# Nanobody mutations against a bacterial DNA polymerase beta subunit

The nanobody covers a surface of a bacterial DNA polymerase beta subunit where a helix lies beside a strand near the end of the chain. Both elements expose hydrophobic side chains, with charged and polar groups around them.

Target sequence: MGTYKEVAIEMTTLSTNTISTASPLDIQRIVEICRHYGVAMVGLFGSQARGTANAQSDIDLLVRFAAPTSLLKAIALEQELETALGRHVDLLTEAALNPYLRANIISDLRVLYEAI

Starting nanobody: EVQLVESGGGVVQPGGSLRLSCVASRIGYRLDNVAWYRQTPGNQRDWLATIFRSLPDAYADSVKGRFTVSRDNAKNTVYLQMNSLRPEDTALYYCRDLNDGYWGQGTLVTVSS

Folding the sequences together gives this model.
């Protein structure tokens, strides 16, 4: 009869360890994909940047392209990021920000990569 | 304002190692997000790596596996460990604070016989 409780504890421990091993945000992959798309700056904002994110939180990214870039290319970048990360990505471009929203995003921005 | 200060550059033979350091000029200026760059004459500064206080590091393909960023929060210092150095690693090396965009003046690394 004690064997059943020990198995349940082990299953709970495995579940807890699985939750505790949930991947941190894959910064290396974000930067690699963004560089391939000609991004000059990528920064993290929102709950991920503030440290309030959980495993279900969206990934909020602000990008600046090195050259004028079509909406289609920006959508392709967002989709590739979502595929690579396995999570929903909200991709914003600096060109699309209104001045009020820009001020709020910039104050929380954690720049991951910037080309010179 | 704030200026970053790099140190640890020098002359080393191919295959050698160096460790660069990055500190802030102002006491109390916390280094959180720091990136390393290098520059050869006639070229733009190339990004090498970024270190964060609470996010995983990131590296350029050209240095991945040979260079490692690290930090000592007690000393408020960021490091770039460079191993298996090659002649093409010869450059002026800069650290940059990504929060506010401050730069250092650079430290020279020369890899030659």
């Amino acid at each position: 009869m004690g064997t059943y409780k020990e198995v349940a504890i082990e299953m709970t421990t495995l579940s807890t360890n699985t939750i505790s091993t949930a991947s941190p945000l894959d910064i290396q992959r974000i930067v690699e994909i963004c560089r391939h798309y000609g991004v000059a700056m990528v920064g993290l904002f929102g709950s991920q940047a503030r440290g309030t994110a959980n495993a279900q939180s969206d990934i909020d990214l602000l990008v600046r392209f090195a050259a004028p870039t079509s909406l289609l290319k920006a959508i392709a970048l967002e989709q590739e990021l979502e595929t690579a990360l396995g999570r929903h990505v909200d991709l914003l471009t600096e060109a699309a920000l209104n001045p009020y929203l820009r001020a709020n995003i910039i104050s929380d921005l954690r720049v991951l990569y910037e080309a010179i | 304002e704030v200026q970053l200060v790099e140190s640890g550059g020098g002359v080393v033979q191919p295959g050698g190692s160096l460790r660069l350091s990055c500190v802030a000029s102002r006491i109390g200026y916390r280094l959180d997000n720091v990136a390393w760059y290098r520059q050869t004459p006639g070229n733009q500064r190339d990004w090498l790596a970024t270190i964060f206080r609470s996010l995983p590091d990131a590296y350029a393909d050209s240095v991945k596996g040979r260079f490692t960023v690290s930090r000592d929060n007690a000393k408020n210092t960021v490091y770039l460990q460079m191993n298996s150095l090659r002649p093409e690693d010869t450059a002026l090396y800069y650290c940059r604070d990504l929060n506010d965009g401050y730069w250092g003046q650079g430290t020279l690394v020369t890899v030659s016989s």

All structures and all shifts in binding described here are computed, and none has been checked by experiment. Numbering runs sequentially along each chain rather than by an antibody scheme, and residues belong to the nanobody unless marked as the target's.

In the starting design, CDR2 lies across target I27 and L112 and reaches target Q28 and R110. Framework residues cover more of the helix and the chain's end, while CDR3 meets target V111 and E114. Each candidate adds one mutation to the running best, initially this design, and is compared with it.

## CDR2 between the helix and the strand

The first candidate, Y59D in CDR2, is a far poorer predicted binder. Y59 hydrogen-bonds through its backbone to Q28 on the target helix, whereas the aspartate variant cannot be placed reliably on the target. Aspartate has the same backbone groups, so the tyrosine ring may matter for holding this stretch in shape.

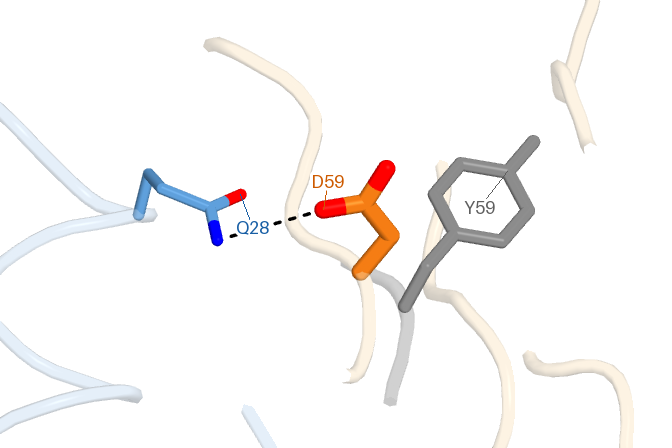
Y59D beside target Q28, with the old side chain in gray, the new one in orange and the target in blue. Dashes in these pictures mark polar contacts in a single prediction; the text counts only contacts that most of the models share.

With S54E, also in CDR2, predicted binding is improved. Serine hydrogen-bonds to R110 on the target strand, while glutamate makes no lasting contact. A negative charge near the arginine may help at a distance, and D32 in CDR1 forms a salt bridge with target R110 in this design, but the contacts at position 54 do not explain the gain. This candidate becomes the running best.

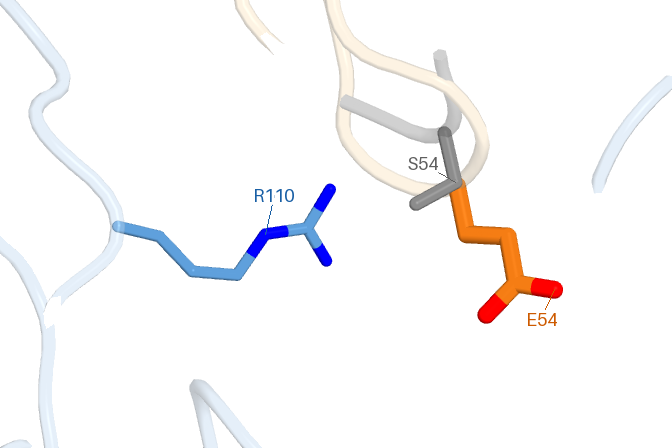
S54E and target R110.

Y59Q has a strongly negative predicted effect. The backbone bond to target Q28 gives way to a complex of uncertain geometry. Glutamine is neutral, so the charge of aspartate is unlikely to be the whole reason for the earlier loss.

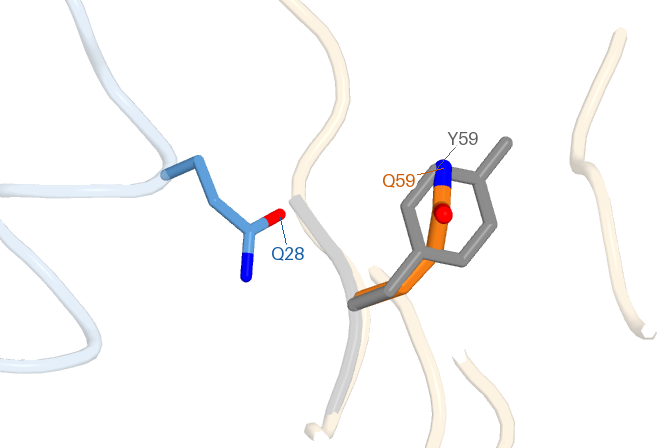
Y59Q superimposed on the earlier design's pose, near target Q28.

R53K in CDR2 reduces predicted binding. Arginine only grazes target R110, and lysine has no persistent partner. Two other links to target R110 also disappear: the D32 salt bridge and a hydrogen bond from N33. The swap preserves charge, so its cost may come from disturbing these CDR1 neighbours.

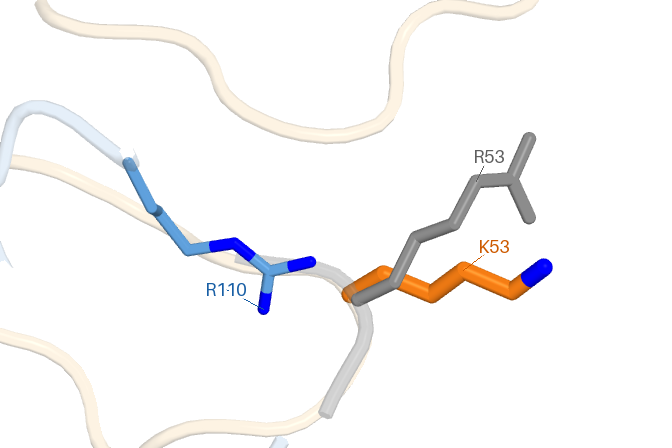
R53K and target R110.

L55P gives a much poorer predicted binder. This CDR2 leucine rests against target I27, and with proline no dependable binding arrangement emerges. Proline shortens the hydrophobic reach and restricts the backbone, either of which could unsettle the loop.

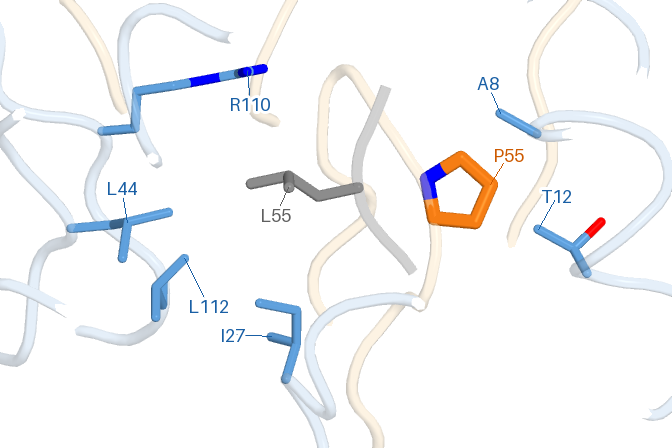
L55P overlaid on the earlier design's pose, with target residues including I27, L44, R110 and L112.

## CDR3 and the polar contacts of CDR1 and CDR2

Predicted binding falls sharply with G101Q in CDR3. The glycine has no regular contact with the target, yet the glutamine variant lacks a well-defined docking position. Contacts do not explain this, though the loop may need glycine's small size or backbone freedom.

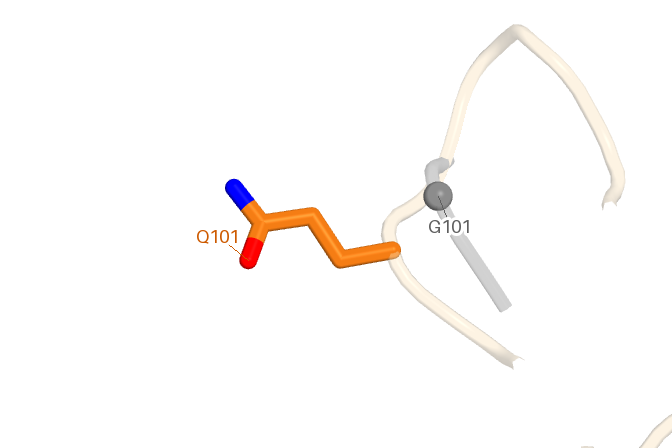
G101Q overlaid on the earlier design's pose, with no target residue near enough to draw.

For D32S in CDR1, the predicted effect is strongly negative. Aspartate forms a salt bridge with target R110, and serine holds no contact in its place. E54 now pairs with that arginine instead, which apparently does not compensate.

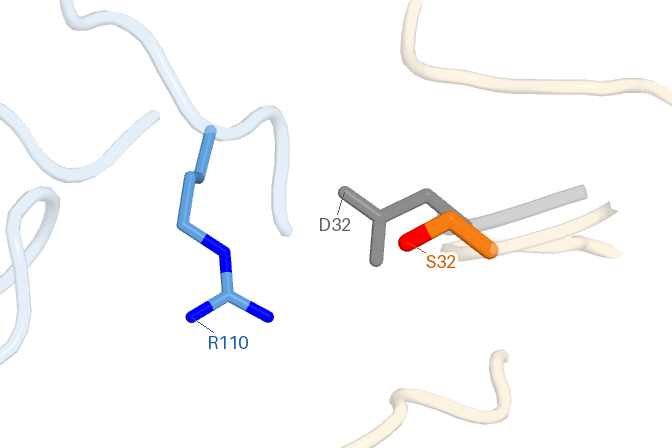
D32S and target R110.

D32N reduces predicted binding. Asparagine keeps roughly the shape of aspartate but loses the charge and the salt bridge to target R110. Together, the two neutral replacements suggest that the charge is useful in this running best.

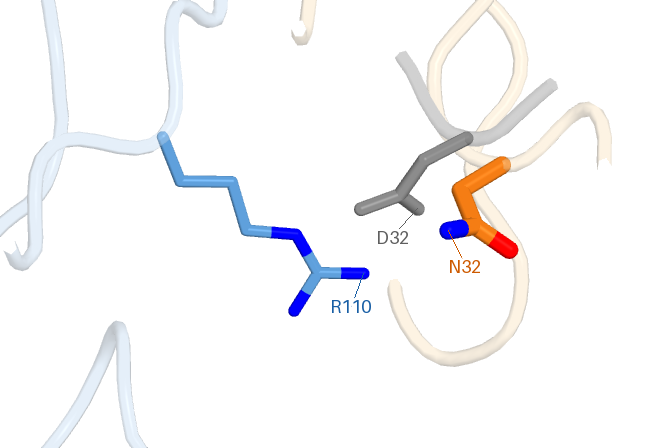
D32N and target R110.

The Y59E candidate is a far poorer predicted binder. Where the tyrosine design has a backbone bond to target Q28, this one has no trustworthy placement. Glutamate reaches farther than aspartate but seems no better as a stand-in for the ring.

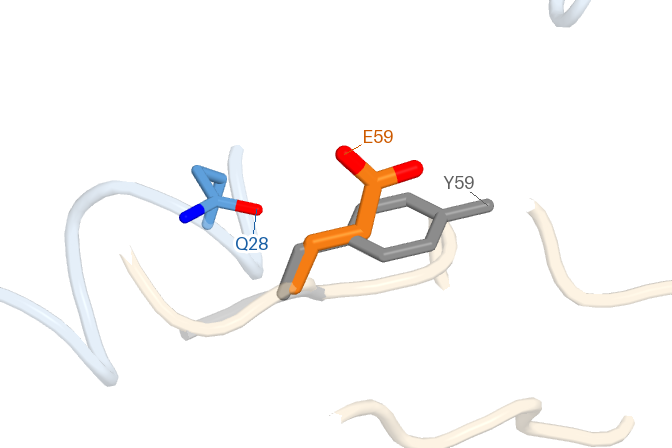
Y59E superimposed on the earlier design's pose, near target Q28.

## CDR2 around the hydrophobic patch

With F52L in CDR2, predicted binding is greatly improved. Leucine sits against target I27 and L112, just as phenylalanine does, but its surroundings change. T50 gains packing against target L112, and the R53 backbone gains a hydrogen bond to target R110. Meanwhile, D32 loses its salt bridge and L55 leaves target I27.

The smaller, still hydrophobic side chain plausibly lets the loop settle more closely on the strand, outweighing those losses. F52L is carried forward with S54E as the running best.

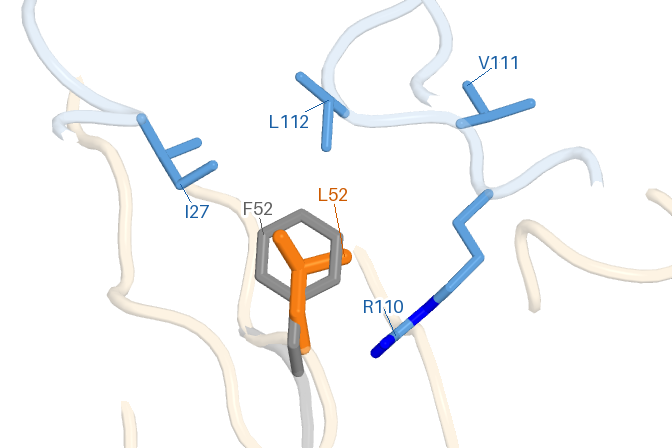
F52L among target I27, R110, V111 and L112.

P56I in CDR2 has a negative predicted effect. Proline touches target I27, and isoleucine keeps that contact while adding target D26. The wider contact may be a poor trade, since it puts a bulky, branched hydrocarbon beside an acidic residue and removes proline's backbone restraint.

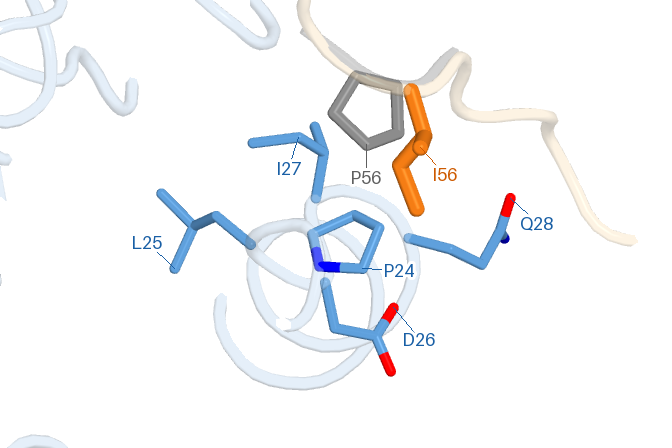
P56I with target P24, L25, D26, I27 and Q28.

L55N greatly reduces predicted binding. In the running best, leucine lies against target R110, whereas the asparagine variant has no reliably modelled position. Asparagine is similar in size but polar, so this result and L55P both suggest a need for leucine's hydrophobic reach.

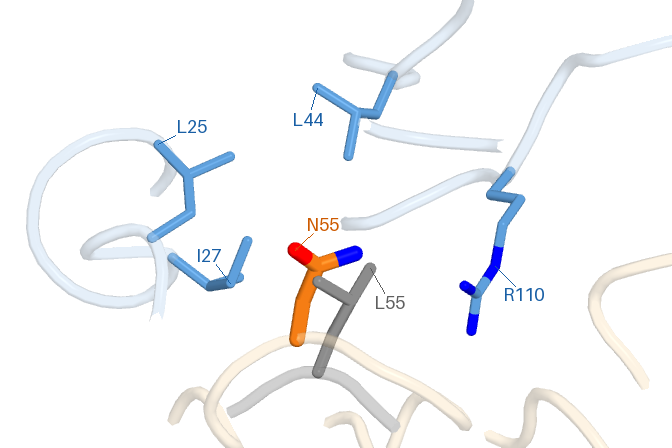
L55N overlaid on the earlier design's pose, with target L25, I27, L44 and R110.

P56M leaves predicted binding essentially unchanged. Methionine retains proline's contact with target I27 and extends to target P24, while L52 loses touch with target L112. The flexible chain may gain about as much as it costs. The running best keeps its proline.

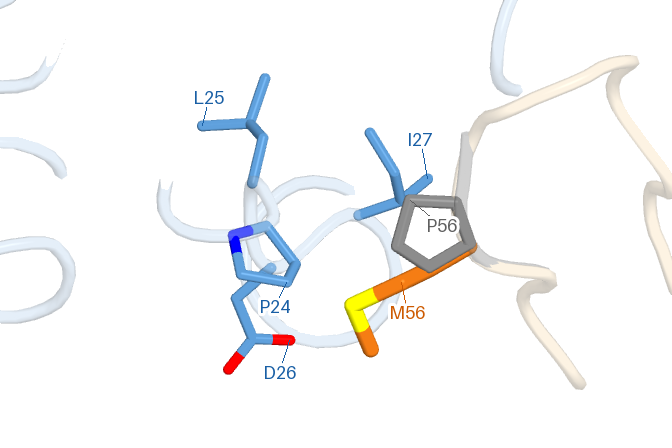
P56M with target P24, L25, D26 and I27.

For Y59N, predicted binding is much reduced. The complex is again too uncertain to show what becomes of the backbone bond to target Q28. Acids and amides of both lengths fare badly here, consistent with a structural role for tyrosine.

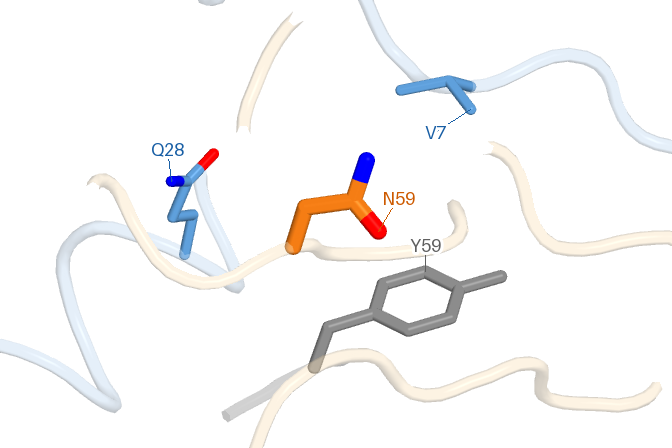
Y59N with target V7 and Q28.

P56F makes a far poorer predicted binder. Phenylalanine reaches target L112 as well as proline's partner, target I27, and L52 loses both, meeting target R110 instead. N33 trades its hydrogen bond to target R110 for one to the backbone of target V111. The rigid ring appears to crowd L52 off the patch more completely than methionine does.

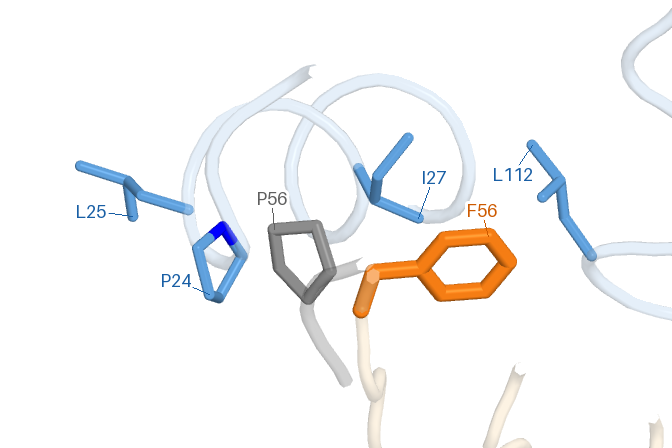
P56F with target P24, L25, I27 and L112.

R53K, now in the presence of L52, has a roughly neutral predicted effect. Arginine and lysine make the same backbone hydrogen bond to target R110. The earlier R53K candidate loses the D32 salt bridge, which is already absent here, and that may partly explain the difference. The mutation is not kept.

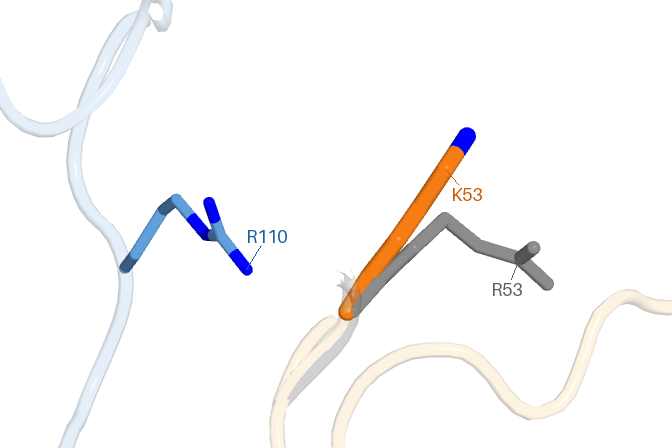
R53K in the L52 design, with target R110.

## The whole interface

The best design overall carries S54E and F52L. It is a far better predicted binder than the starting nanobody, and its interface is modelled with confidence.

Final nanobody: EVQLVESGGGVVQPGGSLRLSCVASRIGYRLDNVAWYRQTPGNQRDWLATILRELPDAYADSVKGRFTVSRDNAKNTVYLQMNSLRPEDTALYYCRDLNDGYWGQGTLVTVSS

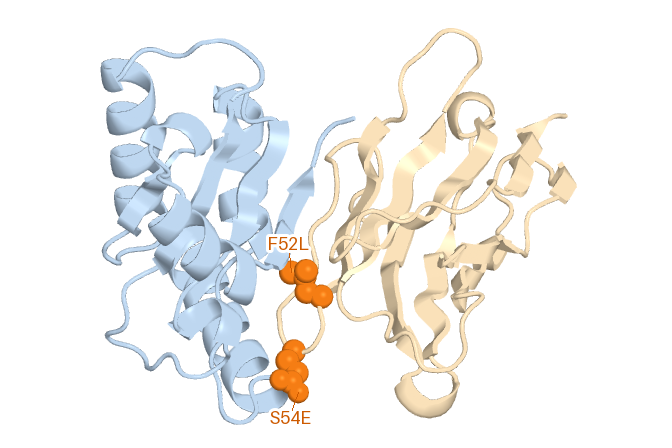
The final complex, with the target in pale blue, the nanobody in pale orange and the side chains changed by F52L and S54E as orange spheres.

The predictions favor moderately sized hydrophobic side chains over target I27 and L112: leucine rather than phenylalanine at 52, supported by T50, P56 and A58. Around target R110, they favor leucine at 55 and glutamate over serine at 54, with hydrogen bonds from N33 and the backbone of 53, where arginine and lysine serve about equally in the final design. Aspartate is preferred at 32, although it is tested only before F52L removes its salt bridge.

The rest of the modelled interface is not varied, so its preferences remain open. W47 covers target V31, R35 and Y113, L98 meets target V111, and Y37, R45 and W103 surround target I116. K64 and R96 form salt bridges with target E32 and E114, respectively.

The predictions argue against acids or amides in place of Y59, proline or asparagine at 55, isoleucine or phenylalanine at 56, and glutamine in place of G101. Overall, they favor a CDR2 that fits the hydrophobic patch without crowding it, along with the tyrosine and glycine that may keep the loops in shape.